Substitutions in a minibinder against a DUF2007 domain

The target is a bacterial DUF2007 domain-containing protein.

Target sequence: MGGELKLVRKFASDYDADFAMSELRSAGIPAIVLKDDAGGMFPQFQMIEGVRLMVREQDLKRAREVIEDS

Starting minibinder: MSEAARARRREARRLKAYVWYIERLLKSKSPEERAERVSRFRHKHVDPEIKAELERIVASGDEARLRAYAEELLRRAQ

In silico complex, binder last:
Amino acid sequence: MGGELKLVRKFASDYDADFAMSELRSAGIPAIVLKDDAGGMFPQFQMIEGVRLMVREQDLKRAREVIEDS
Amino acid sequence: MSEAARARRREARRLKAYVWYIERLLKSKSPEERAERVSRFRHKHVDPEIKAELERIVASGDEARLRAYAEELLRRAQ
Repeated sequence: MGGELKLVRKFASDYDADFAMSELRSAGIPAIVLKDDAGGMFPQFQMIEGVRLMVREQDLKRAREVIEDS
Repeated sequence: MSEAARARRREARRLKAYVWYIERLLKSKSPEERAERVSRFRHKHVDPEIKAELERIVASGDEARLRAYAEELLRRAQ
């Protein structure tokens, strides 16, 4: 279970998370974004829902450095 | 590997991050959404020249120009 997901950073919207996700991808760090899917039932509220950028525990320190350093 | 080589590799990774970002911009629902995303792009390490160019391109509504810019950034990253 070396792949436990840990929070790198929380963003107010997917607008803010898009570039951070691109940074992790360019650094070769697997990452996922977790959204509250309640926006699928109420699409007009998606812009106020938070998103969480998650990586594996073993990548957490490096992922934070990539995002902070960029 | 030398410090200069490490710096070049970091820069290439940064340029590729913008290429990925542009690919996501091209999936926007409308030219207006695309412009909104770029105007709200608040990354603390944003290259000001790249952001200014993205703003000009998305304001034009020209998707081919946006695609060409991504290709240019990818060439720089090589």

All structures and effects on binding described here are computed, not measured.

The first candidate carries Y18R, F41R and R42K. In the starting binder, Y18 on helix 1 and F41 in the loop after helix 2 both pack against target F19, while R42 has no steady partner. Predicted affinity decreases, and the starting design remains the reference. The model cannot place this binder with confidence. Surrounding an exposed phenylalanine with charged side chains instead of rings probably costs hydrophobic packing.

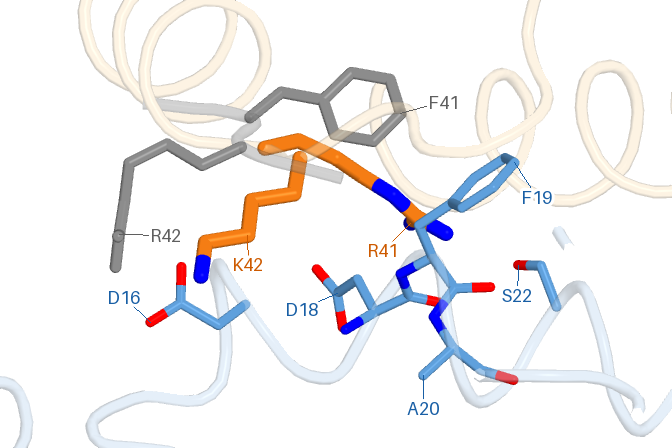
F41R and R42K, overlaid on the earlier pose near target D16, D18 and F19, with old side chains gray, new ones orange and target residues blue. Throughout, dashed lines are the polar contacts of just the one model drawn; a bond that most other predictions lack is treated as absent in the text.

Next come R13Q and A17M, both on helix 1. R13 lies against target S26 and A27, with a backbone hydrogen bond to S26, and A17 rests on target F19 and E23. The pair lowers predicted affinity and is dropped. No reliable pose emerges. Methionine may be too large where alanine sits close to the target helix, though losing the arginine could also matter.

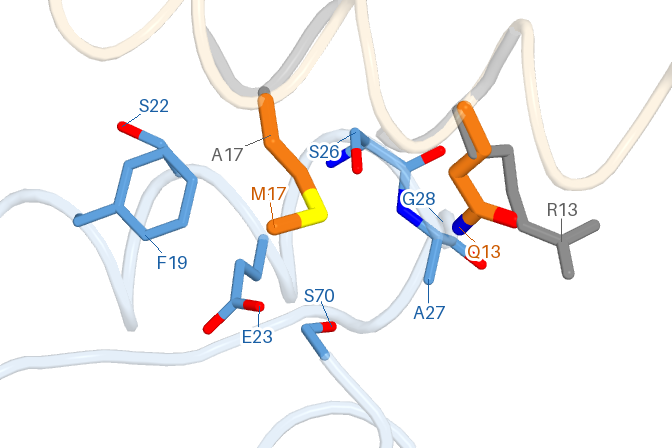
A17M and R13Q, overlaid on the earlier pose near target F19, E23, S26 and A27.

A17S is paired with R37E. A17 touches target F19 and E23, while R37, on helix 2, forms salt bridges with target D14 and D18 and packs on Y15. Predicted affinity decreases and the reference stands. The binding mode is uncertain, but a glutamate facing these aspartates would be expected to repel them.

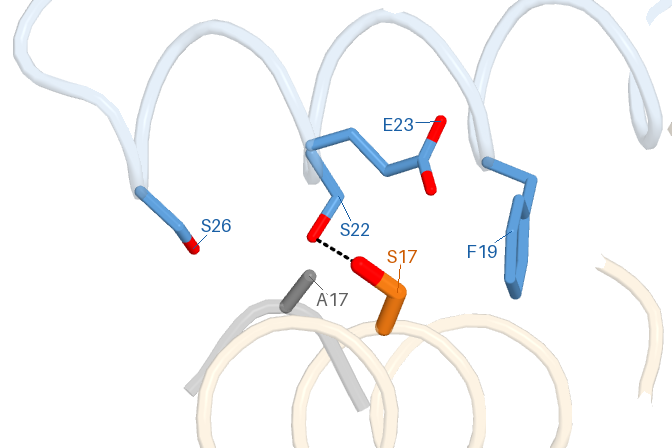
A17S beside target F19, S22, E23 and S26.

The following candidate combines K16R and K44N. Binder K16 only grazes target S26, and K44 in the loop hydrogen-bonds to the backbone of target E68. Predicted affinity is essentially unchanged, so the reference is kept. R16 still grazes S26, and N44 has no steady partner. The lysine's hydrogen bond seems to contribute little in this design.

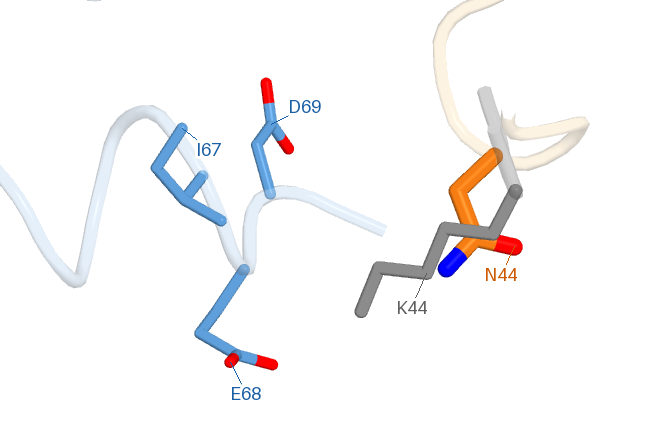
K44N near target I67, E68 and D69.

Y18H, R37N and F41W alter both rings that flank target F19 and the arginine that bridges to target D14 and D18. Predicted affinity increases, and this candidate becomes the reference. H18 and W41 still pack on F19, and N37 keeps the Y15 contact without the salt bridges. Elsewhere, binder R14 pairs with target E23, and R42 and H43 make backbone hydrogen bonds to target D16. A better-seated loop may explain the gain, but no single substitution can be credited.

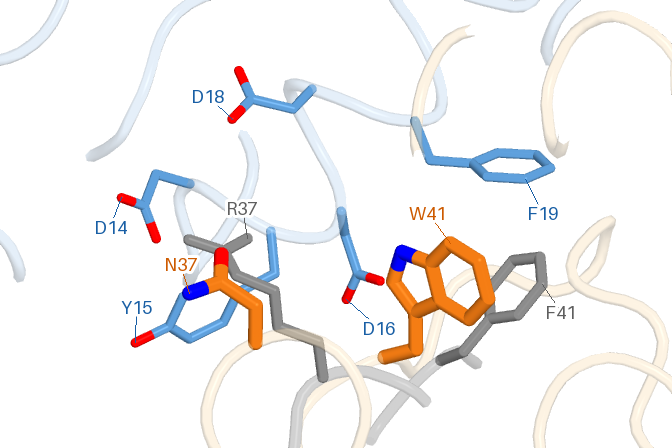
R37N and F41W among target D14, Y15, D16, D18 and F19.

R13F, N37E and R42L are tried on this new reference. R13 packs on target E23, S26, A27 and V66, N37 touches target Y15, and R42 makes its backbone bond to target D16. Predicted affinity decreases sharply, and all are discarded. No dependable pose is found. Removing two positive charges and adding a negative one probably suits this acidic surface poorly.

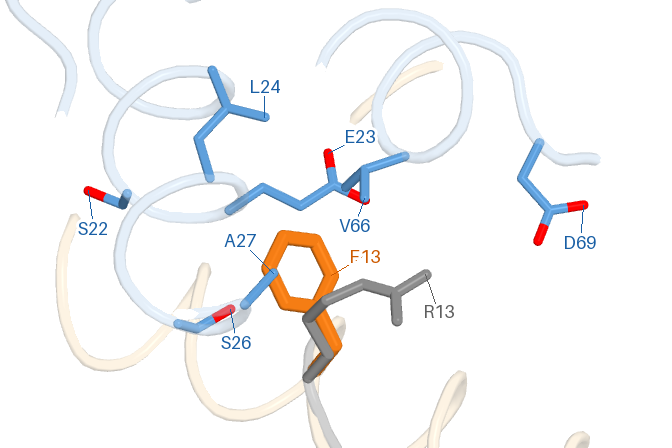
R13F, overlaid on the earlier pose near target E23, S26, A27 and V66.

Another candidate brings together K16A, E36L and R42Y. K16 skims target S26, E36 on helix 2 has no steady contact, and R42 has its backbone bond to target D16. A large decrease in predicted affinity follows, leaving the reference in place. The model settles on no pose, and the few contacts of the old side chains do not explain the loss.

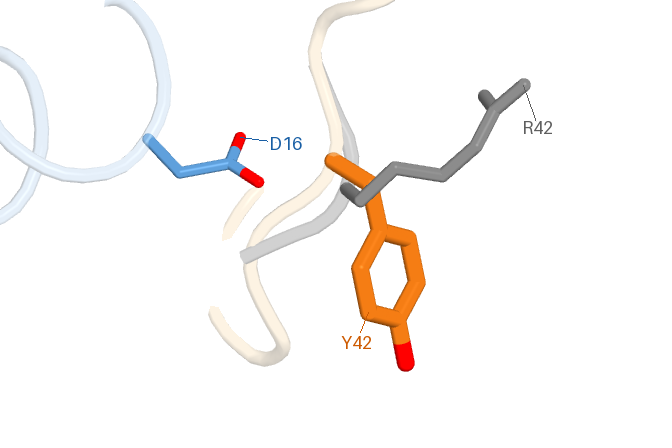
R42Y next to target D16.

R40K and H43Y come next. R40, on helix 2, brushes target Y15 and D16. H43, in the loop, packs on target D16 and F19 and makes a backbone bond to D16. Predicted affinity increases, and both substitutions are carried forward. K40 remains peripheral. Y43 keeps the histidine's contacts, extends to target F11, A20 and I67, and hydrogen-bonds to E23. The tyrosine is the likelier contributor, as its longer ring and hydroxyl suit a hydrophobic recess with an acidic edge.

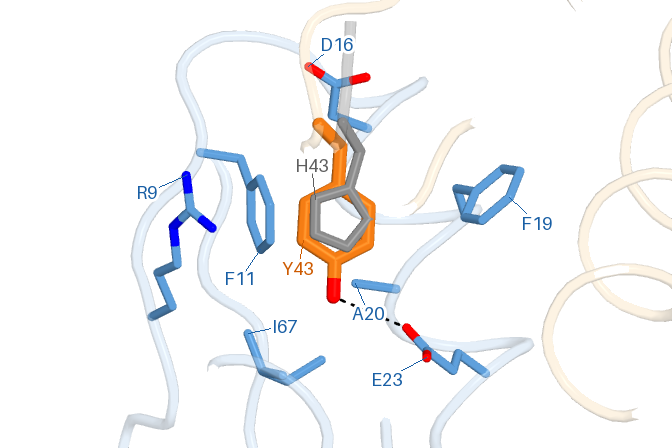
H43Y among target F11, D16, F19, A20, E23 and I67.

W41H, Y43H and H45F all fall in the loop. W41 now only lightly touches target Y15, D16 and F19, and Y43 fills the recess. H45 packs on target E23 and I67 and hydrogen-bonds to E23 and the D69 backbone. Predicted affinity decreases steeply, so the reference holds. With no trustworthy pose, the cause can only be inferred: histidine fills less of the recess, and phenylalanine lacks the hydrogen-bonding nitrogens of H45.

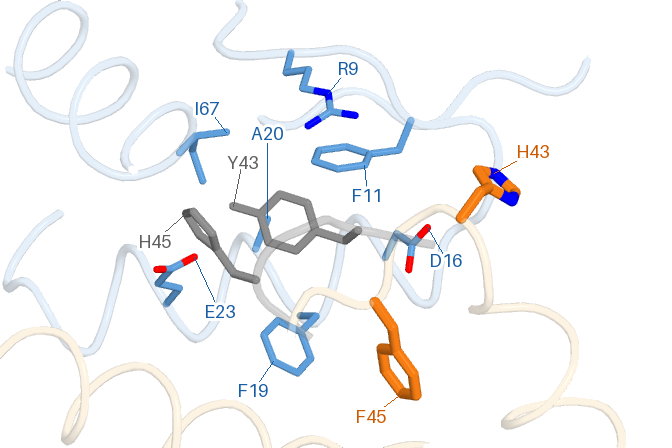
Y43H and H45F, overlaid on the earlier pose near target F11, F19, E23 and I67.

The next candidate carries W20F and N37R. W20, on helix 1, lies against target D18 and S22, and N37 against target Y15. Here predicted affinity increases, giving a new reference. F20 packs on target R25 and S26, and R37 regains its salt bridges to D14 and D18. Binder R24 also gains hydrogen bonds to target S22 and the D18 backbone. Restored charge pairing is a plausible reason, although the two substitutions are not separated.

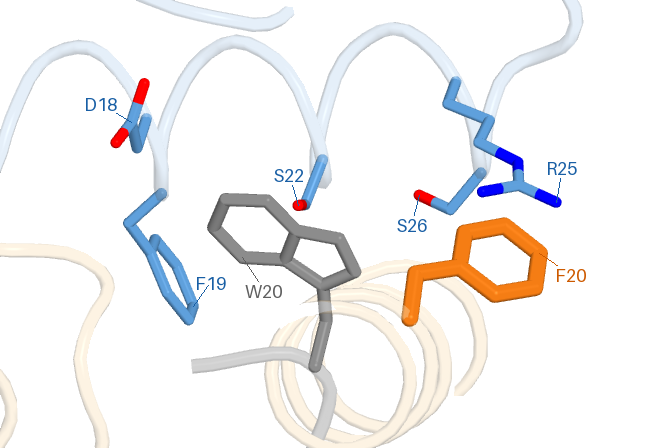
W20F near target D18, S22, R25 and S26.

A17G is combined with Y43H. A17 packs on target F19, S22 and E23, while Y43 occupies the recess and bonds to target E23 and the I67 backbone. The result is a large decrease in predicted affinity, and neither is kept. G17 hardly reaches the target. H43 still meets F11, D16 and F19 but loses A20, I67 and the bond to E23. Both smaller residues likely leave gaps, and glycine may also weaken the helix.

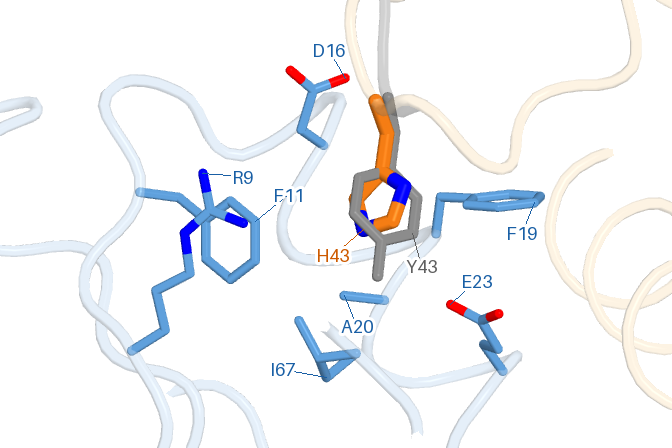
Y43H among target F11, D16, F19, A20, E23 and I67.

K16R and F20W change neighbors on helix 1, where K16 grazes target S26 and F20 packs on target R25 and S26. Predicted affinity decreases, and the reference is unchanged. R16 hydrogen-bonds to the S26 backbone, W20 packs on S22 and R25, and binder R24 stops packing on target D18. These modest shifts give no clear reason for the decrease.

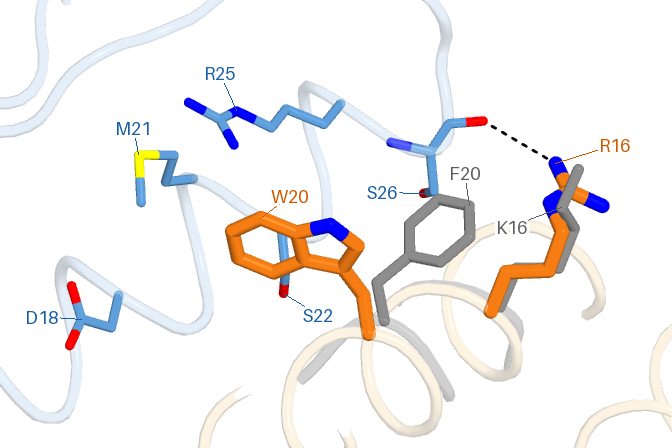
F20W and K16R near target S22, R25 and S26.

F20W is then paired with W41L. F20 rests on target R25 and S26, and W41 on target Y15 and F19. This combination increases predicted affinity and becomes the reference. W20 spans S22, R25 and S26, while L41 packs on F19. Binder E36 now reaches Y15, and R13 leaves S26 and A27 for a salt bridge with target D69. Since F20W also appeared in the previous candidate, the difference points to L41 or to keeping K16. Leucine may offer F19 a greasy surface with less crowding.

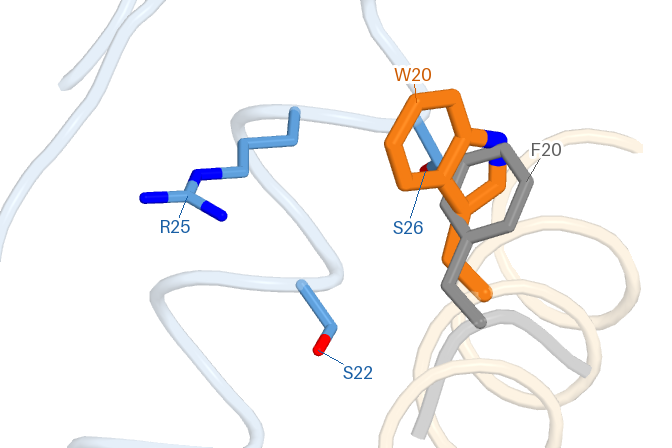
F20W against target S22, R25 and S26.

R10E, Y43R and H45Y follow. R10, on helix 1, just reaches target D69. Y43 fills the recess, and H45 packs on target E23, I67 and D69, bonding to E23 and the D69 backbone. Predicted affinity decreases greatly, and the candidate is set aside. E10 has no steady contact. R43 forms a salt bridge with E23 but loses F11 and A20 and approaches the like charge of target R9. Y45 retains only packing on E23. The new salt bridge apparently cannot offset these losses.

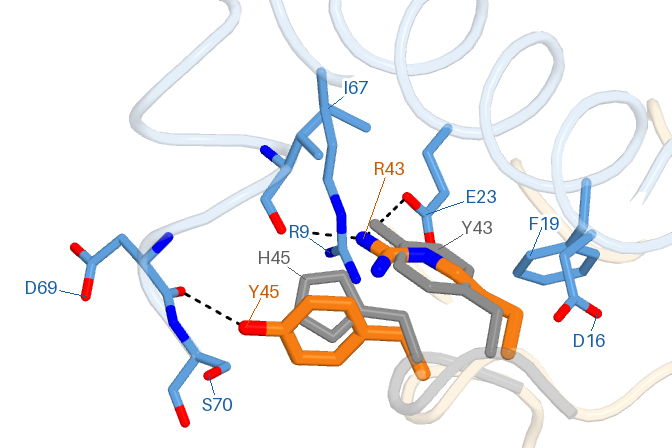
Y43R and H45Y near target R9, F19, E23, I67 and D69.

K16R is next tested with H45F. K16 is at the margin by target S26, while H45 bonds to target E23 and the D69 backbone. Predicted affinity shows a large decrease, and the reference stays. R16 remains marginal. F45 moves to target E68 and S70 without hydrogen bonds, and binder K44 loses its bond to the D69 backbone. The histidine probably helps fasten the loop to the end of the target chain.

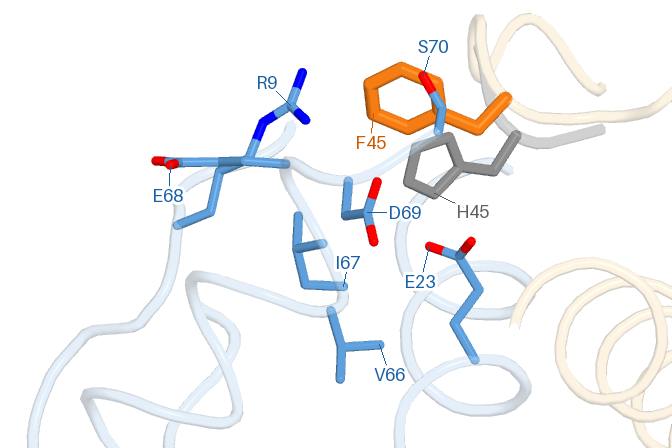
H45F near target E23, I67, E68, D69 and S70.

R10Y is combined with H45F, replacing the arginine that brushes target D69 and the histidine that links target E23 and D69. Predicted affinity decreases sharply, and the substitutions are not retained. Y10 finds no steady partner, and F45 only packs on E23. Binder K44 again loses its D69 bond, and R14 loses its salt bridge to E23. Similar outcomes with different accompanying substitutions implicate H45F, though it is never tested alone.

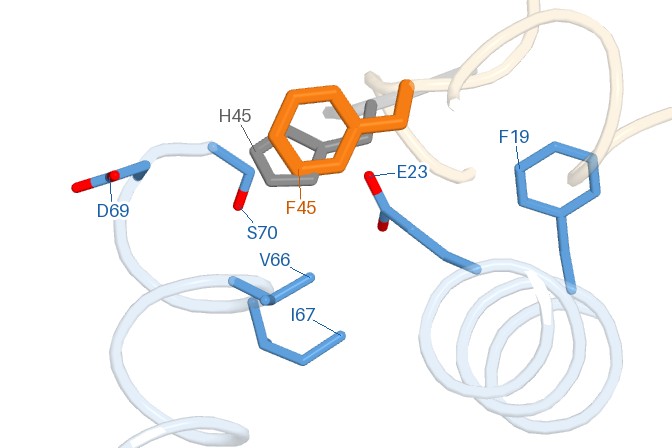
H45F near target F19, E23, I67 and D69.

The best design is the reference established by F20W and W41L. It differs from the start by Y18H, R40K, F41L and H43Y, with W20 and R37 restored. Its predicted affinity is far higher, and its interface is modelled with confidence.

Final minibinder: MSEAARARRREARRLKAHVWYIERLLKSKSPEERAERVSKLRYKHVDPEIKAELERIVASGDEARLRAYAEELLRRAQ

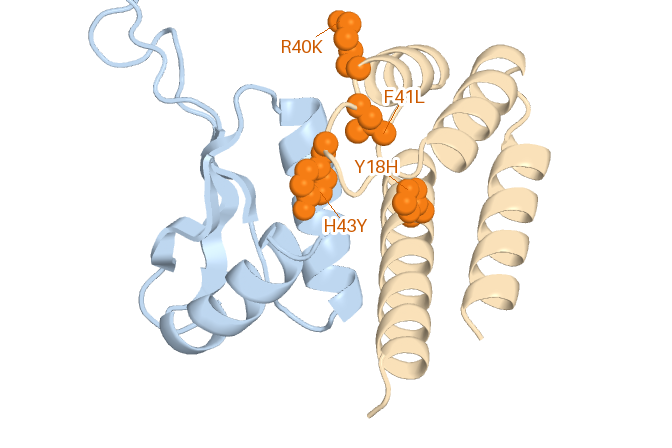
The final complex, with the target pale blue, the binder pale orange and side chains that differ from the start as orange spheres.

The predictions favor a binder that surrounds target F19 with uncharged side chains: a small alanine at 17, rings at 18 and 21, and a hydrophobic residue such as leucine at 41. In the loop, they favor tyrosine at 43, covering target F11 and A20 while bonding to E23, and histidine at 45, bonding to E23 and the D69 backbone. The backbone at 42 and 43 holds target D16, and an aromatic residue at 20 lies over target R25 and S26. Arginines at 13, 14, 24 and 37 complement target D69, E23, D18 and D14. Although substitutions were always tested in combination, the predictions argue against glutamate at 37, charge beside F19, glycine or methionine at 17, histidine or arginine in place of Y43, and phenylalanine or tyrosine at 45.